The target is a dinitrogenase iron-molybdenum cofactor biosynthesis protein from Thermodesulfobacteriota.

Target sequence: MTRKTIAVPSMHPGGLDAMRAGHFGHCDVFTLVSVENNEIKDITIVENPPHTQGGCIGPVNTLYSNGAHALIVGGIGMRPLMGFRQYGIDVYYGPQGETVREVVDLLLRGELELIGDHQVCGGGGRMM

Starting antibody Fv, numbered sequentially along each chain: VH: QVHLVQSGSELKKPGASVKVSCKASGYTVTSQTIKWVRQAPGQGLEWMGWIFFYDGQRAYAQGFTGRFVFSLDTSVDTAFLEISSLKTEDTGIYYCATFVPSSPSRSSVLGPLEIVWGRGTLVTVSS VL: QSVLTQPPSASGTPGQSVNISCSGSSSKGQGIFIYWYQQLPGTAPKLLIYRNDDRASGVPDRFSGSKSDTSASLAISGLRSEDEADYYCATLDISDGFFLFGGGTKLTVL

The two are predicted to dock like this:
């Protein structure tokens, strides 16, 4: 199996033992976790670009350019979600877990699901 | 399973208009974009642009900013491509496509990327 | 620059291996990610390889992708008659947000 890169919104300084940020829009950095054969192999820390840079597309472009295949969030807006899906980056719903390592381990055990529209925060929810 | 069902072929004269449909089914498409691709006879593939089901936000690639209009009818999960003032060089097959979210497999942390294409709509423009 | 150049044709005999090249310059982001599509006659394109070397769903491992700084290659081993098709590389140019296809390669299986 080829290596895959999982992005996790994180608080400073990032890394596996860092606190994850629950909501996509409230992170200091992204921890990019390289996995292969269901094992964590490497990490890279990437700064979250400014919010004013083209609205939500800046962070999407940043994660795509850094090779992210997937993102784990506890919350995300509809516009960023559209951006990730437009570039073929899967978004997993992981509301539990305090650290980057914990939420990645949940994904590796198959305990996270792809985010559904009913789990989208602010402006993307159900009309009913 | 996500499926994209496109309308049937069209035969048009120069100066007319055509509206190609792309109906999505198989799951809720609200957070998805529909991408449009053109293929002229004997030619390669060209990305035309995309439209977002949620709010109709759209973008057109260079060369497709004039006579080409993307639209939606969200009540039936259908995207449309309208081409006005048709020219003979508009002859070709028009595809819609979308990325489908993948699931982890038992042998890898992430499932393979999936993309679904419609079968294409042939538009023929001739006198 | 976002021009992707492919040879217009390639050929091989059943059981052989073939490589199809795709060359272009780097995008201004962190590099170019190359996708490969197969288009059988009269059908819609089918994704084979995404992001340089990952196989899409249902694609057999005799299809593989690779990339260097300025070029990419699709390799098909154990060539079969059903592999006769047009093959396109593609990339996302994140500077303007639009995809770009290469010109396509017609593979003939002799």
């Amino acid at each position: 199996m080829t290596r895959k890169t999982i992005a996790v919104p994180s608080m400073h300084p990032g890394g596996l033992d860092a606190m994850r940020a629950g909501h996509f829009g409230h992170c200091d950095v992204f921890t990019l976790v390289s996995v292969e054969n269901n094992e964590i192999k490497d990490i890279t820390i990437v700064e979250n670009p400014p919010h004013t840079q083209g609205g939500c597309i800046g962070p999407v472009n940043t994660l795509y350019s850094n090779g992210a295949h997937a993102l784990i969030v506890g919350g995300i807006g509809m516009r960023p979600l559209m951006g990730f899906r437009q570039y073929g980056i899967d978004v997993y719903y992981g509301p539990q877990g305090e650290t980057v390592r914990e939420v990645v381990d949940l994904l590796l055990r198959g305990e996270l699901e792809l985010i559904g529209d009913h789990q989208v925060c602010g402006g993307g929810g159900r009309m009913m | 399973q996500v499926h994209l069902v496109q309308s049937g072929s069209e035969l048009k004269k120069p100066g007319a208009s055509v509206k190609v449909s792309c109906k999505a089914s198989g799951y809720t498409v609200t957070s998805q974009t529909i991408k449009w691709v053109r293929q002229a006879p004997g030619q390669g593939l060209e990305w035309m642009g995309w439209i977002f089901f949620y709010d109709g936000q759209r973008a057109y690639a260079q060369g497709f900013t004039g006579r080409f209009v993307f639209s939606l009818d969200t009540s039936v999960d259908t995207a449309f491509l309208e081409i006005s003032s048709l020219k003979t060089e508009d002859t070709g097959i028009y595809y819609c496509a979308t990325f489908v979210p993948s699931s982890p497999s038992r042998s890898s942390v992430l499932g393979p990327l999936e993309i679904v294409w419609g079968r294409g709509t042939l538009v023929t423009v001739s006198s | 620059q976002s021009v992707l150049t492919q040879p217009p044709s390639a050929s091989g005999t059943p059981g052989q291996s073939v490589n199809i090249s795709c060359s272009g310059s780097s995008s201004k982001g962190q590099g170019i990610f190359i996708y490969w599509y197969q288009q059988l006659p009269g059908t819609a394109p089918k994704l084979l390889i995404y992001r340089n070397d990952d196989r899409a769903s249902g694609v057999p491992d005799r299809f593989s992708g690779s990339k260097s700084d300025t070029s990419a290659s699709l390799a098909i081993s154990g060539l079969r008659s059903e592999d006769e098709a047009d093959y396109y590389c593609a990339t996302l140019d994140i500077s303007d947000g639009f995809f770009l296809f290469g010109g396509g390669t017609k593979l003939t299986v002799l």

All structures and binding effects described here are computed, with none measured.

Round 1 changes VH Tyr54 to Asp (CDR-H2) and VL Phe33 to Met (CDR-L1) in the starting design, the first parent, and the variant is predicted to bind much more weakly. The parent's rings rest against target helices, VH Tyr54 at Met78 and VL Phe33 at Tyr64 and Ser65. The variant has no reliable pose, but a carboxylate plausibly suits methionine poorly.

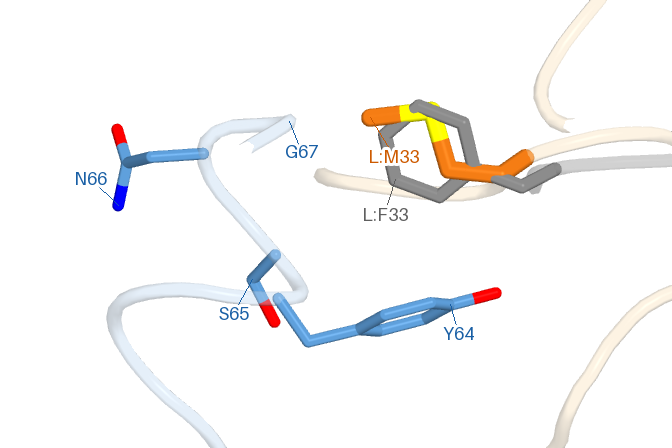
VL Phe33 to Met near target Tyr64 and Ser65, with the old side chain gray, the new one orange and target residues blue. These views use one predicted model apiece and draw its polar contacts as dashes; the discussion ignores those that don't recur across predictions.

Round 2 makes VH Trp50 to Thr (CDR-H2) and VL Tyr35 to Leu (CDR-L1), and predicted affinity decreases. Threonine hardly reaches target Gln86, which the indole covered, and leucine cannot make the tyrosine's hydrogen bond to target Tyr64. Either loss could be responsible.

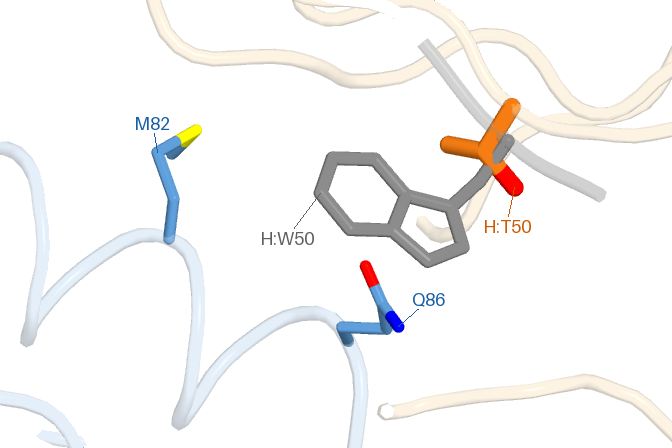
VH Trp50 to Thr, with target Met82 and Gln86.

Round 3 pairs VH Ser103 to Tyr (CDR-H3) with VL Gln30 to Asn (CDR-L1), leaving predicted affinity about the same. The tyrosine turns a glancing contact with target Leu114 into packing, while the shorter amide loses a faint touch on target Ser65 and Asn66. Both positions appear peripheral, and the parent stays.

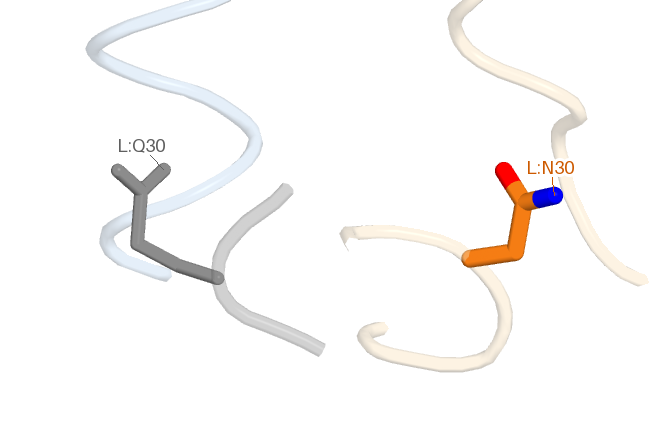
VL Gln30 to Asn, with the old binder overlaid on the new pose and no target residue near enough to draw.

In round 4, VL Asp53 to Ser (CDR-L2) and VL Gly97 to Ala (CDR-L3) score level with the parent. The aspartate only grazed target Thr2, and alanine merely brushes target Gln86 and Tyr87, so little seems at stake. Neither is kept.

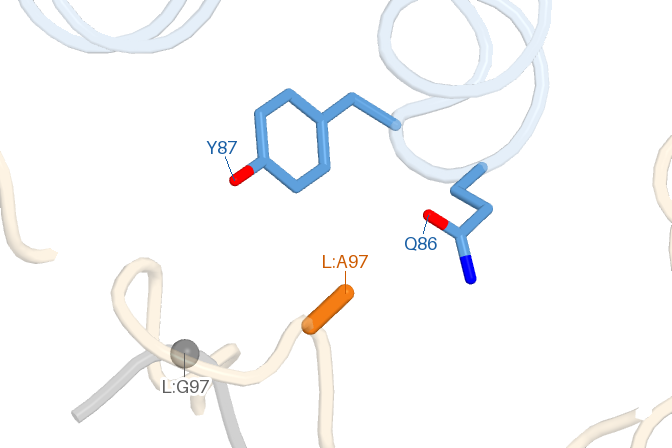
VL Gly97 to Ala beside target Gln86 and Tyr87.

Round 5 introduces VH Ser31 to Lys (CDR-H1) and VL Ile94 to Trp (CDR-L3), and the modelled interaction gets far weaker. The serine fits against target Met78, Leu81 and Arg85 and hydrogen-bonds to Arg85 and Asp117, while the isoleucine meets target Tyr64. No dependable pose emerges, and either larger side chain may crowd its site.

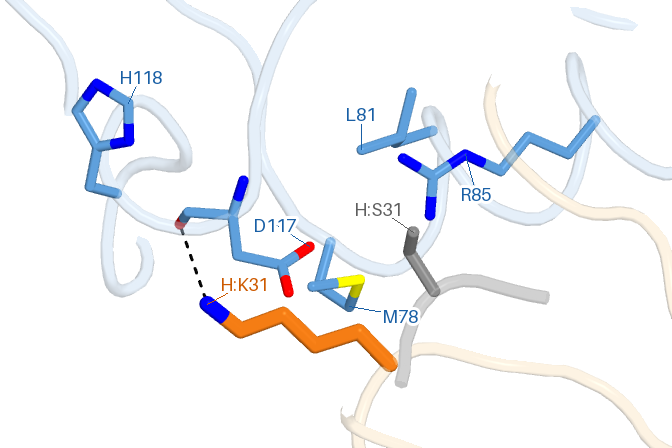
VH Ser31 to Lys among target Met78, Leu81, Arg85 and Asp117.

Round 6 combines VH Leu110 to Glu (CDR-H3) with VL Asp54 to Ser (CDR-L2), which is expected to hurt greatly. The leucine lies across target strand residues Lys4, Ala70 and Tyr92, and the aspartate forms a salt bridge with target Lys4 and a hydrogen bond to His69. The new pose is uncertain, but charge on a greasy patch and a lost ion pair are both plausible costs.

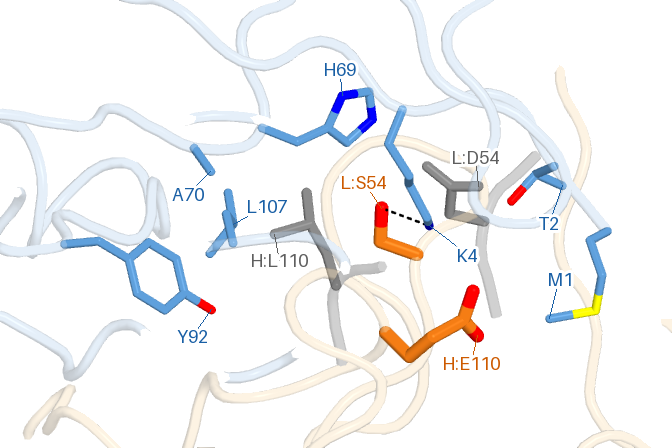
VH Leu110 to Glu and VL Asp54 to Ser near target Lys4, His69, Ala70 and Tyr92.

With VH Phe52 to Ile (CDR-H2) and VL Gln30 to Asn, round 7 shows essentially no change in predicted affinity. Isoleucine keeps the ring's contact with target Met82 but gives up Met78, and the asparagine again has no stable partner. An aromatic ring seems unnecessary at VH 52, and the parent stands.

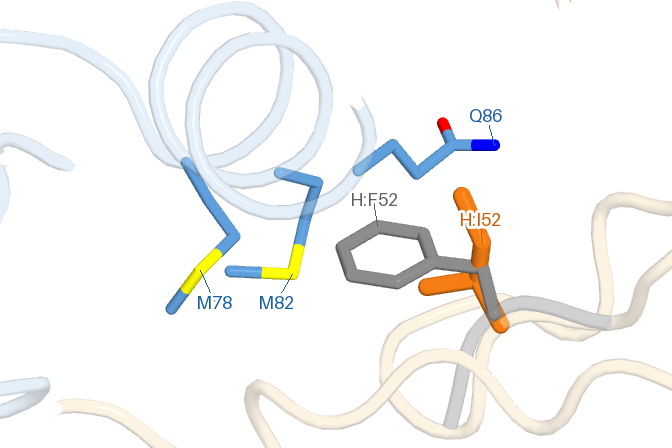
VH Phe52 to Ile, with target Met78, Met82 and Gln86.

Round 8 tests VH Thr33 to Tyr (CDR-H1) and VH Pro101 to His (CDR-H3), and scores below the parent. Tyrosine keeps the contact with target Met82 and adds packing and a hydrogen bond at Gln86. Histidine settles against target Arg85, which proline only skimmed. VH Phe99 loses target Gly88, but the contacts do not clearly explain the decline.

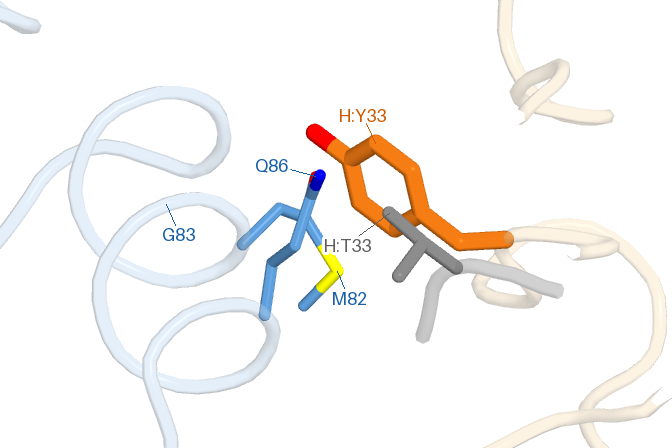
VH Thr33 to Tyr beside target Met82, Gly83 and Gln86.

Round 9 takes VH Ser31 to Asp and VH Phe52 to Asn, and predicted affinity decreases sharply. Without a trustworthy pose, the cause is conjecture. Aspartate may be too large for the serine's niche or be repelled by target Asp117, while asparagine offers less surface to target Met78 and Met82.

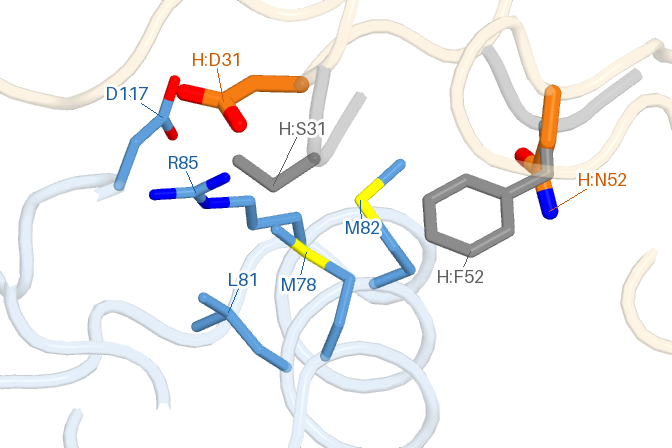
VH Ser31 to Asp and VH Phe52 to Asn near target Met78, Met82, Arg85 and Asp117.

Round 10 brings VH Gln57 to Asn (CDR-H2), VH Phe99 to Met (CDR-H3), VL Gln30 to Gly and VL Leu92 to His (CDR-L3), and the modelled interaction holds about steady. VH 57 loses its hydrogen bond to target Arg79, VH 99 leaves target Gln86 and Gly88, and VL 30 stays marginal. Where leucine packed against target Tyr64 and Tyr87, histidine hydrogen-bonds with Tyr64 and Gln86 and contacts Tyr87. Gains may offset losses, and the parent is retained.

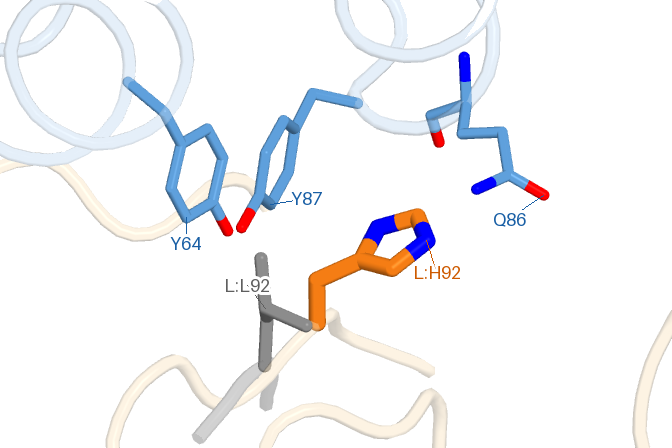
VL Leu92 to His among target Tyr64, Gln86 and Tyr87.

Round 11 joins VH Thr33 to Tyr, VH Phe52 to Asn, VH Phe99 to Gln and VL Leu92 to Asp, and the variant scores far below the parent. The original residues together cover target Met78, Met82, Gln86, Gly88, Tyr64 and Tyr87. Turning so much hydrophobic surface polar may be too costly, though no credible pose is available to check.

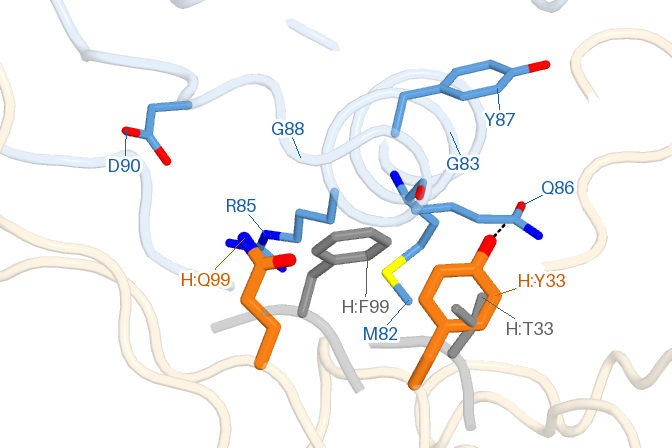
VH Thr33 to Tyr and VH Phe99 to Gln near target Met82, Gln86 and Gly88.

Round 12 applies VH Ser31 to Thr, VH Leu110 to Arg, VH Leu113 to Phe (CDR-H3) and VL Arg51 to Tyr (CDR-L2), and is predicted to bind far more weakly. In the parent, VH Leu113 sits against target Gly88, and VL Arg51 contacts target Tyr64 and hydrogen-bonds to the backbone of Gly67 and Ala68. The pose is unresolved and no single cause emerges, although added bulk at VH 31 and charge at VH 110 recur as suspects.

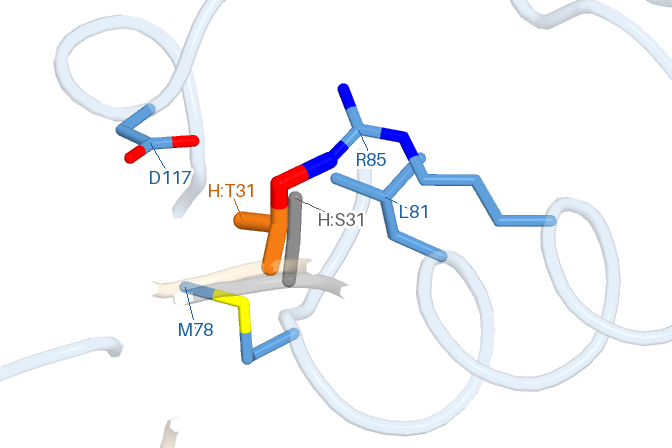
VH Ser31 to Thr, with target Met78, Leu81, Arg85 and Asp117.

Round 13 changes VH Ser31 to Gly and VL Ile32 to Pro (CDR-L1), and predicted affinity increases. Glycine gives up the serine's packing but hydrogen-bonds to target Arg85 and Asp117 through its backbone, and neighbouring VH Thr30 now reaches Asp117. Proline meets target Ser65, whereas isoleucine had no lasting contact. A closer approach or a stiffer loop could explain the gain, which comes despite VL Asp54 losing its salt bridge. This variant becomes the parent.

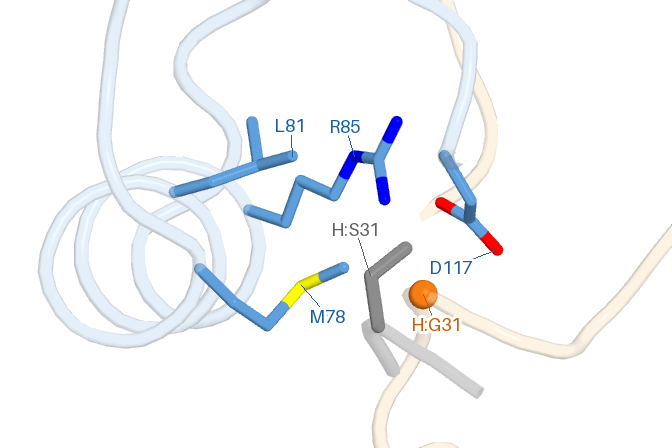
VH Ser31 to Gly, with target Met78, Leu81, Arg85 and Asp117.

Round 14 makes VH Val100 to Asn and VH Ser108 to Arg (both CDR-H3), VL Tyr35 to Glu and VL Arg51 to Trp, and the modelled interaction gets weaker. The VH replacements lose only faint contacts. Glutamate drops the hydrogen bond to target Tyr64, and tryptophan leans on target His69 in place of the arginine's bonds to the Gly67 and Ala68 backbone. These polar losses seem the likelier cause.

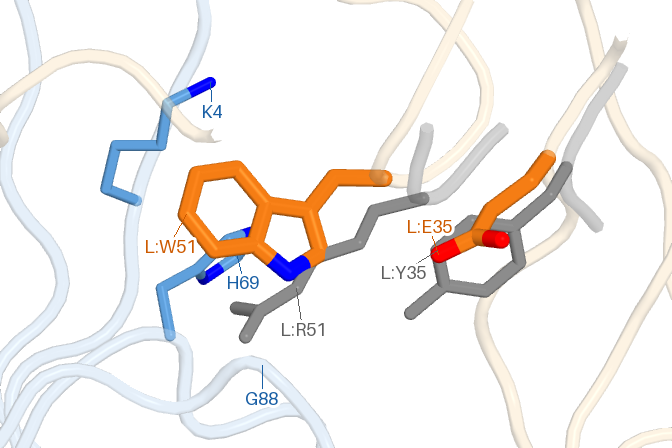
VL Arg51 to Trp and VL Tyr35 to Glu, with target Lys4, His69 and Gly88 and the old binder overlaid on the new pose.

In round 15, VH Thr30 to Ser (CDR-H1), VH Phe99 to Tyr, VH Ser102 to Arg (CDR-H3) and VL Asp54 to Gln are together expected to hurt badly. VH Ser30 gains a hydrogen bond to target Asp117, VH Arg102 trades hydrogen bonds with target Asp90 for a salt bridge, and VL Gln54 meets target Thr2. However, the pose shifts, VH 99 loses target Tyr87 and Gly88, and VH Leu110 loses target Tyr92. The new polar contacts apparently fail to compensate.

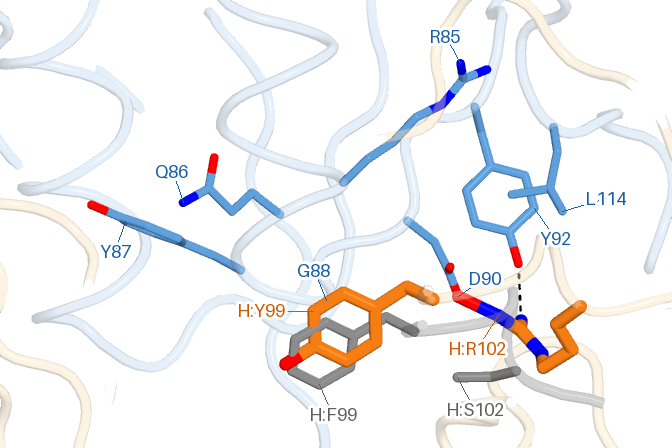
VH Phe99 to Tyr and VH Ser102 to Arg near target Gln86, Tyr87, Gly88 and Asp90.

Round 16 pairs VH Pro101 to Tyr with VL Ile94 to Val, and scores below the parent. Where proline touched target Leu114, tyrosine lies against Arg85 and Gly88 and hydrogen-bonds to the Arg85 backbone. Valine still contacts target Tyr64 but lacks the backbone hydrogen bonds that isoleucine makes to Asn61 and Tyr87 in this parent. The pose moves, and the losses may outweigh the tyrosine's contacts.

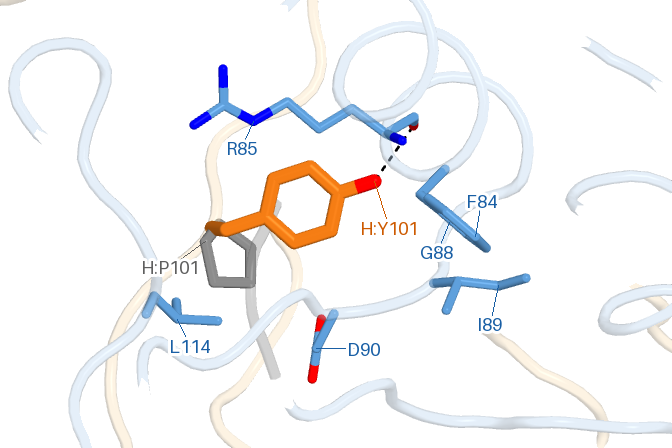
VH Pro101 to Tyr, with target Arg85, Gly88 and Leu114.

Round 17 combines VH Gln32 to Tyr (CDR-H1), VH Phe52 to Asn, VH Arg58 to Thr (CDR-H2) and VH Pro101 to Tyr, and the variant is predicted to bind more tightly. In a shifted pose, VH Tyr32 rests against target Arg85, which glutamine only grazed. VH Tyr101 contacts target Arg85, Gly88 and Asp90 and hydrogen-bonds to the backbone of the first two. VH Asn52 largely withdraws from the target methionines, and VH 58 has no stable contact before or after. Aromatic rings suit arginine's flat, charged group, so the tyrosines may drive the gain, though nothing isolates them. All four replacements are kept.

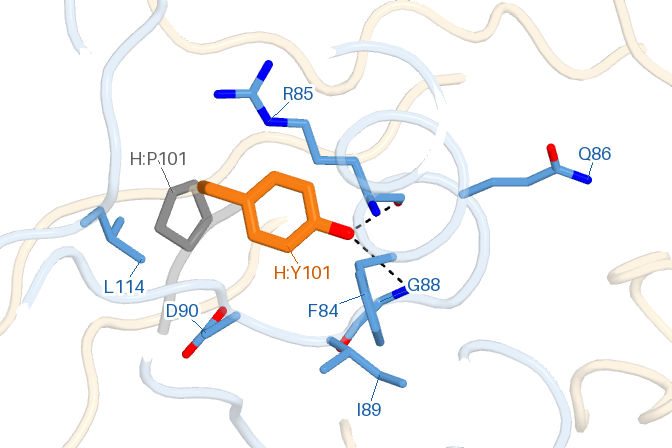
VH Pro101 to Tyr among target Arg85, Gly88 and Asp90.

The round 17 design, which also carries VH Gly31 and VL Pro32, is the best overall. It has a confidently modelled interface and is predicted to bind far more tightly than the starting design.

Final design: VH: QVHLVQSGSELKKPGASVKVSCKASGYTVTGYTIKWVRQAPGQGLEWMGWINFYDGQTAYAQGFTGRFVFSLDTSVDTAFLEISSLKTEDTGIYYCATFVYSSPSRSSVLGPLEIVWGRGTLVTVSS VL: QSVLTQPPSASGTPGQSVNISCSGSSSKGQGPFIYWYQQLPGTAPKLLIYRNDDRASGVPDRFSGSKSDTSASLAISGLRSEDEADYYCATLDISDGFFLFGGGTKLTVL

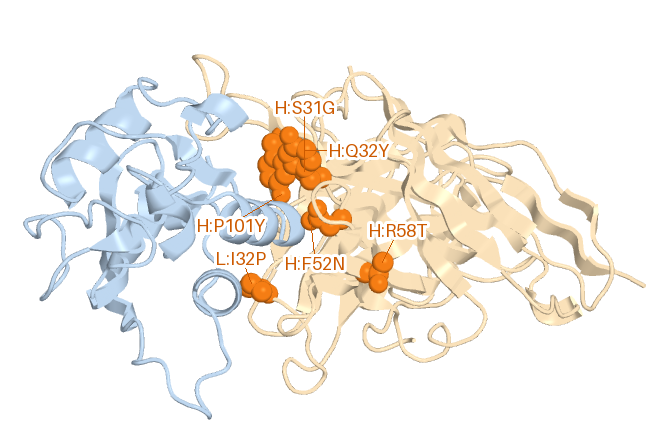
The final complex, with the target pale blue, the binder pale orange and side chains that differ from the start as orange spheres.

The predictions favor a binder that covers target Arg85 through Gly88 with aromatic residues and backbone hydrogen bonds, as VH Tyr32, Trp50, Phe99 and Tyr101 and CDR-L3 do together. They also favor hydrophobic VH Leu110 over the target's Ile6, Ala70 and Tyr92, VH Tyr54 against target Met78 and Met82, and VL Pro32, Phe33 and Ile94 around target Tyr64. Charges are matched in the final model: VH Asp55 with target Arg79, VL Asp53 and Asp54 with target Lys4, and VL Arg51 with target Asp90.

The predictions argue against anything larger than serine at VH 31, charge at VH 110, and replacing VL Tyr35, Arg51 or Ile94, although all were tested only in combination. VH Asn52 and Tyr101 each appear in both stronger and weaker predicted binders, so their value likely depends on the accompanying replacements. Added contacts alone do not reliably raise predicted affinity, especially when packing elsewhere is lost.